# Fitting an antibody around an arginine on a DUF3892 domain

An arginine stood at the center of the site, on a strand just past an acidic helix, with a long amino-terminal loop and a hydrophobic patch nearby. It belonged to the target, a DUF3892 domain-containing protein from a Chloroflexota bacterium, and the binder was an antibody Fv. All structures and outcomes here were computed, so they are predictions of binding rather than measurements.

Target sequence: MEAGRATPSETMRQSIRVECIVRTDRVSPHYRIRAIGGRSREGEPWRLSEEAAIAAIENERATFYVEWPKGRRLDIVVGQGLGKTYLKAERDGESPETLLGLPDCG

Starting design: VH: EVQLLESGGGLVQPGGSLRLSCAASGFTFSSNPMAWVRQAPGKGLEWVSRILRDPNKKHYADSVKGRFTISRDNSKNTLYLQMNSLRAEDTAVYYCAGEVRLSIGRGSINLYSAILHWGQGTLVTVSS VL: DIQMTQSPSSLSASVGDRVTITCRASQSVDDDLAWYQQKPGKAPKLLIYKVSSRFTGVPSRFSGSGSGTEFSLTISGLQPDDFATYYCQQLFRPPFTFGQGTKVEIK

Predicted starting complex, target first:
Amino acid sequence: MEAGRATPSETMRQSIRVECIVRTDRVSPHYRIRAIGGRSREGEPWRLSEEAAIAAIENERATFYVEWPKGRRLDIVVGQGLGKTYLKAERDGESPETLLGLPDCG
Amino acid sequence: EVQLLESGGGLVQPGGSLRLSCAASGFTFSSNPMAWVRQAPGKGLEWVSRILRDPNKKHYADSVKGRFTISRDNSKNTLYLQMNSLRAEDTAVYYCAGEVRLSIGRGSINLYSAILHWGQGTLVTVSS
Amino acid sequence: DIQMTQSPSSLSASVGDRVTITCRASQSVDDDLAWYQQKPGKAPKLLIYKVSSRFTGVPSRFSGSGSGTEFSLTISGLQPDDFATYYCQQLFRPPFTFGQGTKVEIK
């Protein structure tokens, strides 16, 4: 069977666990996240730029979440500040504290 | 088999109004973003509007913003386009369009869509 | 708004030819780029999405390439069924603009 052949999917959108981030060296927290990442259900590492993640959320192609111990979950949403869109957890204020607390993707 | 059937096109004078309908079947209508794409005679495709699964989230091309309103009724599997203040440049075939997320393969993060489902189109002619 | 500029507007080719159609975005669209084929009097049909992924049933002579702002559709070994108009579309940010189209005609 030839790997990588494209097929149509009937699934609506994915719900994707975010486990890590890639940071910038910017001072402002609105600019500090370059990318989000994690592992797929098959164990493969993935990364997605902040801009691509925002586009996926806003176009209803995926949802993202952070999961706490004992199964508590926070959805990731798009925030706005000073003309910038950025990712944050649904309970965060203006700063994306929950995402900034994740480990580096390496 | 997926079907999108447009209706409500016709001849209307400038400044008039029309409402287009699109009856959908063969897929889970409420789970997909829906769109209108138009094509003036002899011209290219022009994206007009789309509505997300959340029916309050809508987008419009600048050329129609303020004049056209997209809506959906998920209980009837129907997409609508209310067109007001029509102009001669709105003359086109209007296609109902279904946006579908497409998979590339097992285990991939699939964040990409395209318009997979197209209706036959309904002609709107705006002429005095 | 992201503008999609497609070239050429038309081309003439013979069966068996290799043709290439280009599409340029005014700003990055990531890999959110699709190609459609349209024949006269018919609705468009999806050929390629995510730059290079062929939809089911699309012949392997169709290939897509590019990233970011520059994209191409190539037809290797043009067949009679391929004489049509082709459109690119970005699906990264609304409005999801199309290129103006490229008509491929028999020479």

Heavy-chain residues carry the prefix H:, light-chain residues L:, and target residues none. Numbering is sequential along each chain rather than following an antibody scheme.

In the starting model, the arginine, R61, formed salt bridges with H:E99 and L:D32 and hydrogen bonds with H:S113 and the backbone of L:L91. CDR-H3 reached from the target's amino-terminal loop to the hydrophobic residues I16, W46 and L48, while CDR-L3 lay against the helix.

## H:L52->N

The edit H:L52->N in CDR-H2 was predicted to boost binding relative to the starting design. Leucine had only packed against E60, whereas asparagine kept that contact and added a hydrogen bond. An amide probably suited the carboxylate better than a hydrocarbon did. H:R50 also gained a hydrogen bond to the N59 backbone, although the backbone of H:R53 lost one to E60. This mutant became the best design so far.

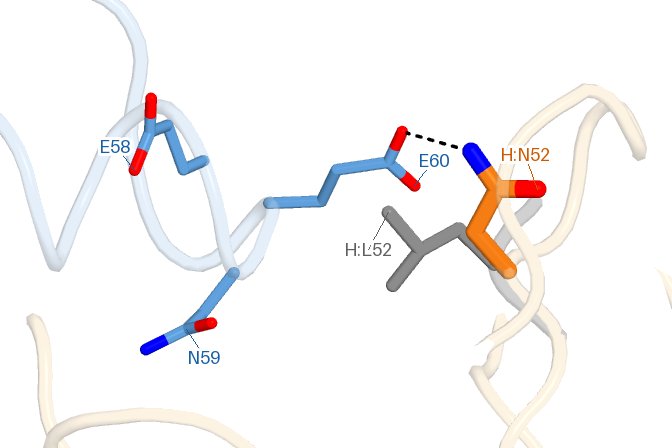
H:L52->N is shown near E58, N59 and E60, with the old side chain gray, the new one orange and target residues blue. The close-ups each come from a single predicted structure, whose polar contacts are dashed; the text goes by what most predictions agree on, which may be fewer bonds.

## H:R101->Y, L:L91->Y and L:F96->L

Together, H:R101->Y, L:L91->Y and L:F96->L were computed to be highly unfavorable. H:R101 had lain against R13 and R61 and bonded to the E60 backbone, L:L91 had bonded to R61 through its own backbone, and L:F96 had rested on N59. Two new rings may have crowded R61, but the mutant had no reliable pose in which to check this. The edits were discarded.

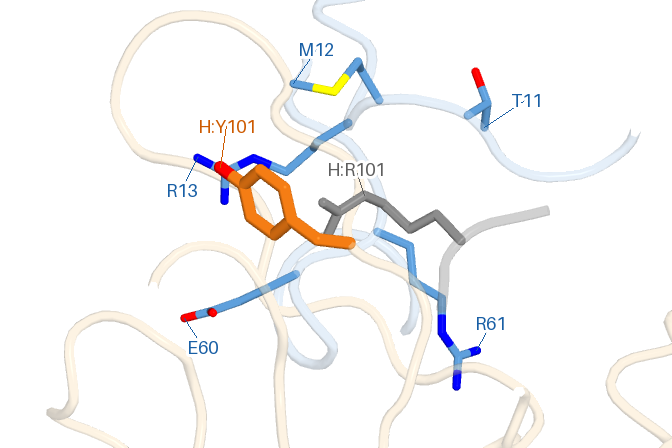
H:R101->Y is laid onto the earlier design's pose near R13, E60 and R61.

## L:P94->L

L:P94->L was predicted to diminish binding and was dropped. Proline and leucine alike only grazed N59, so the contacts did not explain the result. Proline restricts the backbone and may have helped shape CDR-L3.

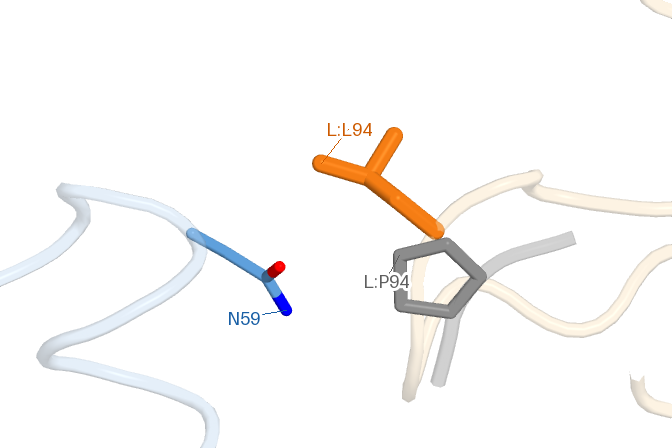
L:P94->L is shown beside N59.

## H:P33->F, H:L111->I and L:D30->S

The combination of H:P33->F, H:L111->I and L:D30->S was computed to be favorable. In CDR-H1, phenylalanine packed against E60, where proline had made no lasting contact. In CDR-H3, isoleucine kept leucine's contacts with L48 and A56 and also reached A62. Serine in CDR-L1 barely met the target, but it removed a negative charge near E51, which gained a hydrogen bond from L:S28.

Elsewhere, H:R106 settled against E42, while H:N52 stopped packing on E60 and H:R101 on R61. Fuller packing and reduced repulsion were both plausible causes, but no edit was tested alone. All three entered the best design so far.

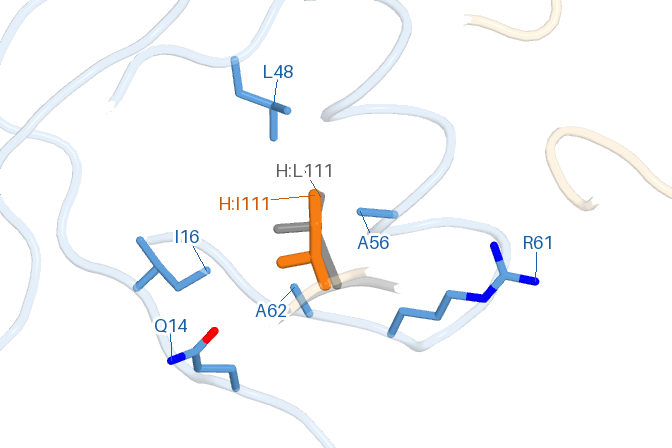
H:L111->I is shown with L48, A56 and A62.

## H:R53->V

A large loss of binding was predicted for H:R53->V. Although close to the like-charged R13, this CDR-H2 arginine had packed on M12 and hydrogen-bonded to the E60 backbone. Valine merely packed on R13, and H:S113 lost its packing against R61. The arginine's reach and hydrogen bonding apparently outweighed any repulsion, and it was retained.

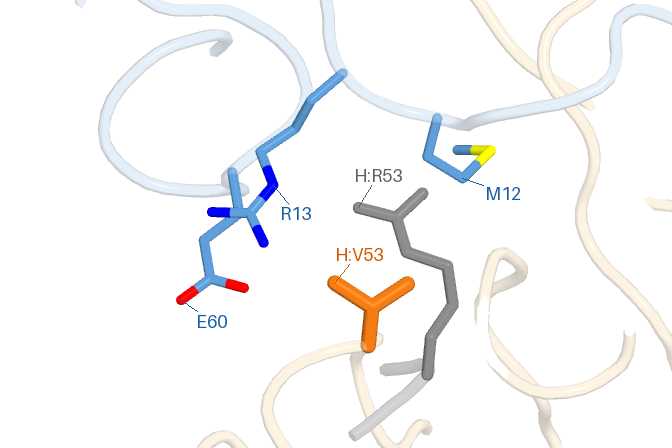
H:R53->V is shown with M12, R13 and E60.

## H:E99->D, H:S103->A and H:I109->V

Three CDR-H3 edits, H:E99->D, H:S103->A and H:I109->V, were together predicted to diminish binding sharply and were set aside. H:E99 had formed a salt bridge with R61, H:S103 had brushed R5 and T7, and H:I109 had covered I16, W46 and L48. A shorter acid might have fallen short of R61, and valine might have underfilled the hydrophobic patch. Without a dependable pose, neither idea could be checked.

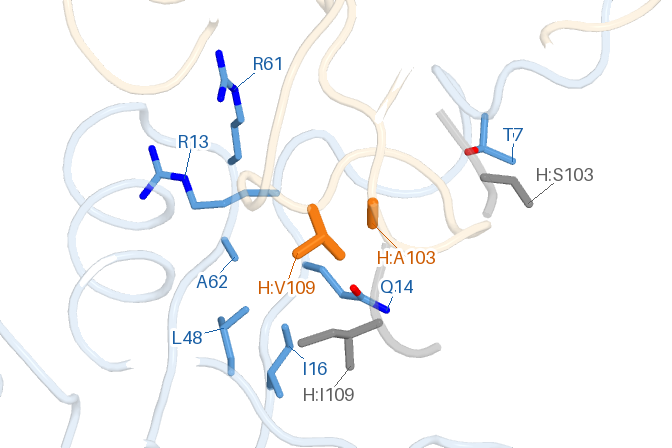
H:I109->V and H:S103->A are laid onto the earlier design's pose near T7, I16 and L48.

## L:S28->F

L:S28->F was computed to be unfavorable. The serine hydroxyl had hydrogen-bonded to E51 on the helix, whereas the phenyl ring had no such donor and scarcely touched it. Renewed packing between H:N52 and E60 evidently did not compensate, and the serine stayed.

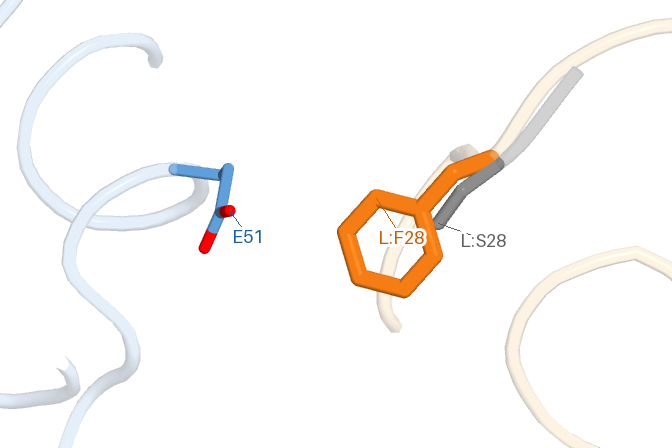
L:S28->F is shown beside E51.

## L:T56->D, L:P94->G and L:F96->H

The mutant carrying L:T56->D, L:P94->G and L:F96->H was predicted to diminish binding, despite new polar contacts. Aspartate in CDR-L2 formed a salt bridge with R5, which threonine had only grazed. Histidine replaced phenylalanine's packing on N59 with a hydrogen bond, and the L:L91 backbone also bonded to N59. Glycine, like proline, hardly touched that residue, and H:S113 lost its packing on R61. Lost packing or a looser CDR-L3 may have outweighed the gains. None of the edits was kept.

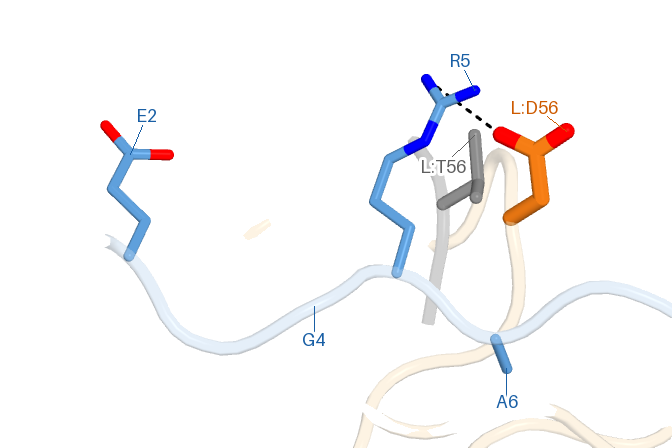
L:T56->D is shown near G4, R5 and A6.

## L:D32->E

L:D32->E was computed to be strongly unfavorable. In the best design so far, this CDR-L1 aspartate had only skimmed A55 and R61. The longer glutamate made a salt bridge with R61, and H:R101 gained packing on S9 and R13, so the contacts gave no reason for the loss. The extra methylene may have fitted poorly in the crowded surroundings of R61. Aspartate was retained.

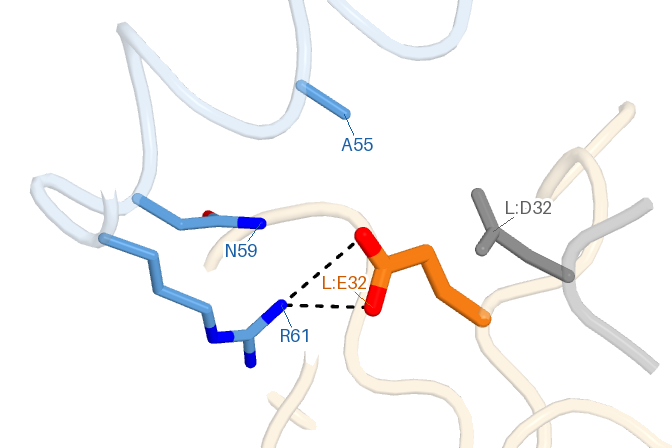
L:D32->E is shown with A55, N59 and R61.

## H:R101->L

H:R101->L in CDR-H3 was predicted to boost binding. Arginine had by now been hydrogen-bonding to the side chain and backbone of T11. Leucine formed a backbone-to-backbone bond with T11 and packed against T11, R13 and R61. It probably helped by removing a positive charge from between two target arginines while offering a compact surface to their aliphatic stems.

Its neighbors engaged too, with H:V100 packing on E10 and H:S103 pairing backbones with S9. Although H:D54 came close to the like-charged E60, the mutant became the best design so far.

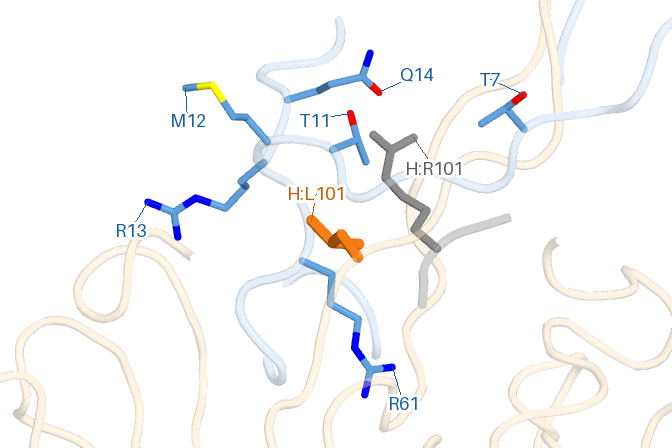
H:R101->L is shown with T11, R13 and R61.

## H:R53->P, H:Y112->F and H:H117->G

For H:R53->P, H:Y112->F and H:H117->G together, the computed effect was very unfavorable. H:R53 had now been forming a salt bridge with E60, H:H117 had hydrogen-bonded to E10, and H:Y112 had lightly touched L48. No trustworthy pose emerged. Proline and glycine could not supply those polar side-chain contacts, and the result agreed with the earlier loss on replacing H:R53, though the causes could not be separated. The edits were rejected.

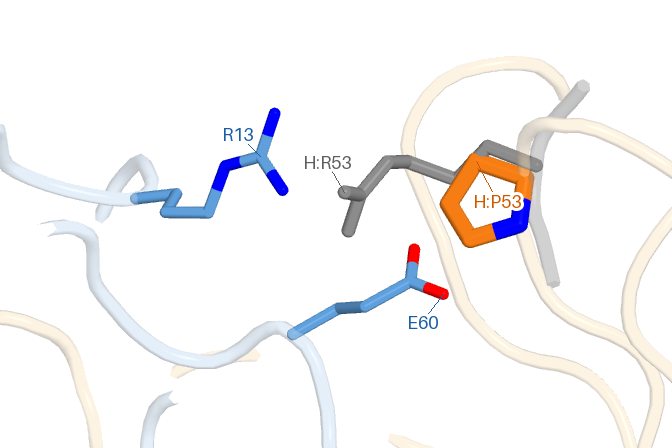
H:R53->P is laid onto the earlier design's pose near R13 and E60.

## H:R50->G

On its own, H:R50->G was predicted to diminish binding severely, and it left no convincing pose. This CDR-H2 arginine had bonded to the N59 backbone while sitting near the like-charged R61. Removing it would have relieved that repulsion, but presumably cost both the hydrogen bond and the bulk supporting nearby loops. The arginine remained.

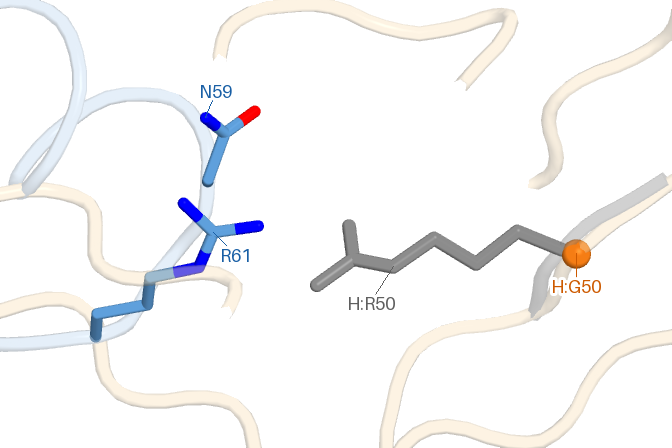
H:R50->G is laid onto the earlier design's pose near N59 and R61.

## H:L101->F

H:L101->F was computed to be markedly unfavorable. The ring still packed on R13 and R61, but it met M12 instead of T11, and the residue's backbone bond moved from T11 to S9. H:V100 lost E10 and H:S103 lost S9, while new contacts formed from H:N110 to S9 and from the light chain to A6. The larger side chain seemed to push the target's loop out of register. Leucine was kept.

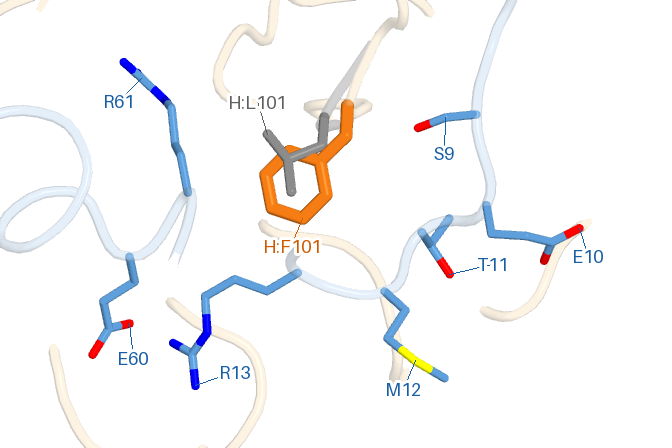
H:L101->F is shown with S9, T11, M12, R13 and R61.

## H:S103->N, H:N110->G and L:F96->L

Binding was predicted to diminish with H:S103->N, H:N110->G and L:F96->L. Asparagine preserved serine's backbone bond to S9. Glycine, however, gave up H:N110's packing on T11 and backbone bond to Q14, and leucine lost L:F96's contact with N59. H:R50 shifted from the backbone of N59 to its side chain, and the salt bridge from H:E99 to R61 disappeared. These losses probably outweighed new contacts from H:R53 to the E60 backbone and from H:I111 to T11. The set was not carried forward.

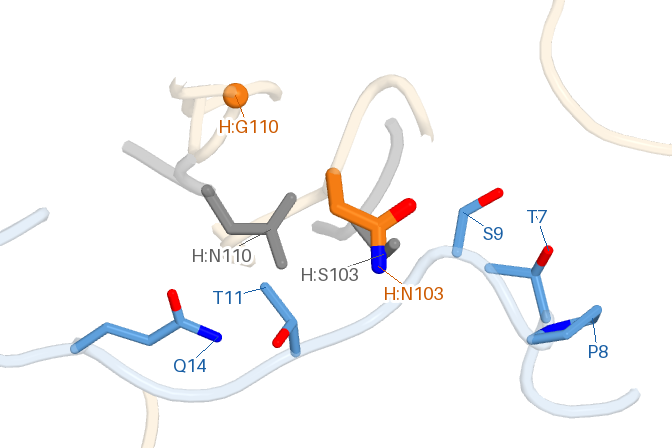
H:S103->N and H:N110->G are shown near S9, T11 and Q14.

## H:G107->S

H:G107->S was computed to be unfavorable and was not adopted. The glycine backbone had hydrogen-bonded to E42, whereas serine only brushed S40, and L:F55 also lost its packing on P8. Glycine may have allowed a turn in CDR-H3 that serine could not easily make.

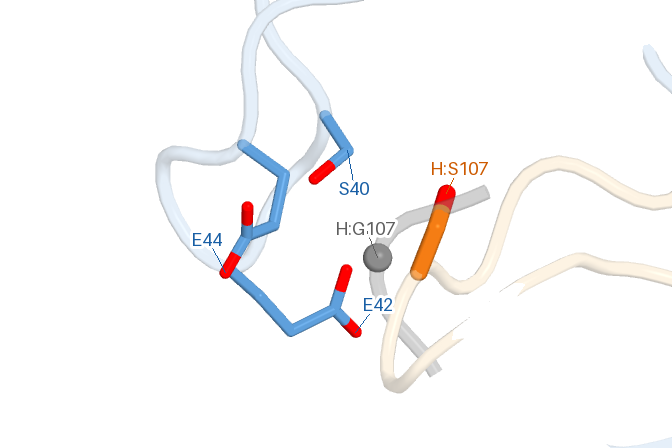
H:G107->S is shown with S40, E42 and E44.

## H:S113->N

The prediction for H:S113->N was diminished binding. Serine in CDR-H3 had both packed against and hydrogen-bonded to R61. Asparagine kept the bond but packed on N59, and the pose shifted. H:F33, H:R50 and H:R53 found new contacts with N59 or E60, but H:R50 lost its bond to the N59 backbone and H:E99 its salt bridge to R61. The space seemed to suit the smaller serine, which stayed.

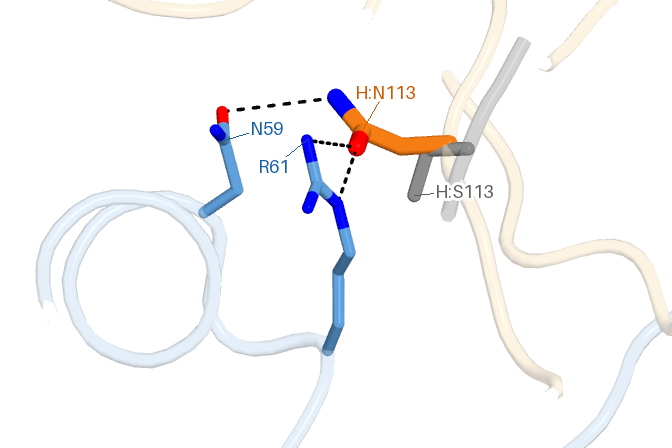
H:S113->N is shown with N59 and R61.

## L:F55->Q

L:F55->Q was predicted to leave binding essentially unchanged. The CDR-L2 phenylalanine had packed on P8, while glutamine only skimmed T7 and S9, and H:L102 gained packing on S9. The ring's contact was apparently dispensable or offset. With no gain, the edit was not kept.

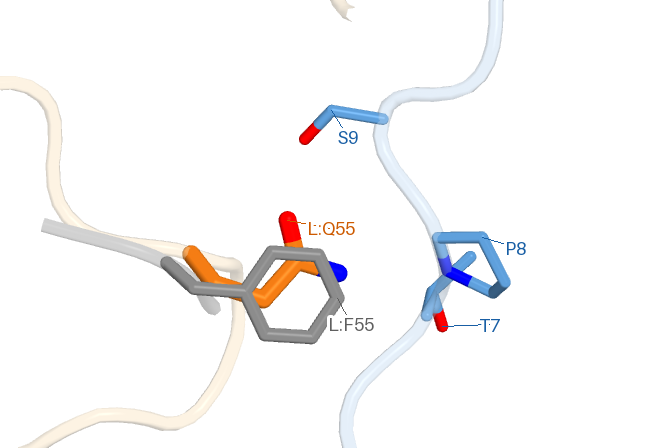
L:F55->Q is shown with T7, P8 and S9.

## What the target wants from a binder

The best design overall carried H:P33->F, H:L52->N, H:R101->L, H:L111->I and L:D30->S. Its interface was modelled with confidence, and it was predicted to bind far better than the starting design.

Final design: VH: EVQLLESGGGLVQPGGSLRLSCAASGFTFSSNFMAWVRQAPGKGLEWVSRINRDPNKKHYADSVKGRFTISRDNSKNTLYLQMNSLRAEDTAVYYCAGEVLLSIGRGSINIYSAILHWGQGTLVTVSS VL: DIQMTQSPSSLSASVGDRVTITCRASQSVSDDLAWYQQKPGKAPKLLIYKVSSRFTGVPSRFSGSGSGTEFSLTISGLQPDDFATYYCQQLFRPPFTFGQGTKVEIK

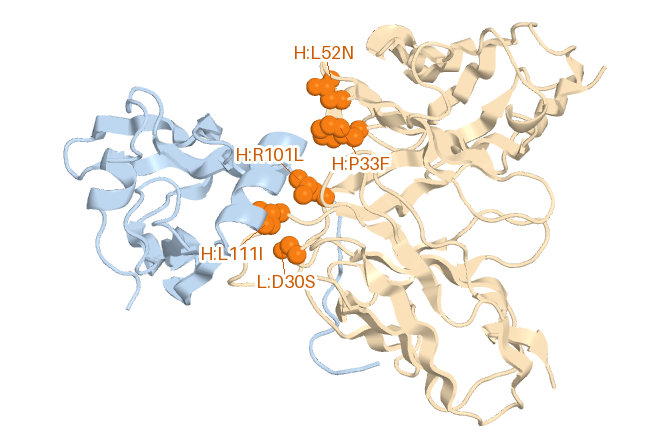
The final complex is shown with the target pale blue, the binder pale orange and the side chains that differ from the start as orange spheres.

The predictions favored a closely fitted setting for R61: glutamate at H:99, the shorter aspartate at L:32, a small hydroxyl at H:113 and leucine, rather than arginine or phenylalanine, at H:101. Around N59 and E60 they favored hydrogen-bond donors, with asparagine at H:52 and arginines at H:50 and H:53, even near the target's own positive charges. Serine at L:28 suited E51, while glycine at H:107 and proline at L:94 probably maintained loop shape.

Isoleucines at H:109 and H:111 covered the hydrophobic patch, and phenylalanines at H:33 and L:96 packed on E60 and N59, though these positions were only varied alongside others. L:55 tolerated a polar side chain. The changes to avoid, by these predictions, were added bulk around R61, removal of the CDR-H2 arginines and disruption of CDR-H3's backbone bonds to S9, T11 and E42.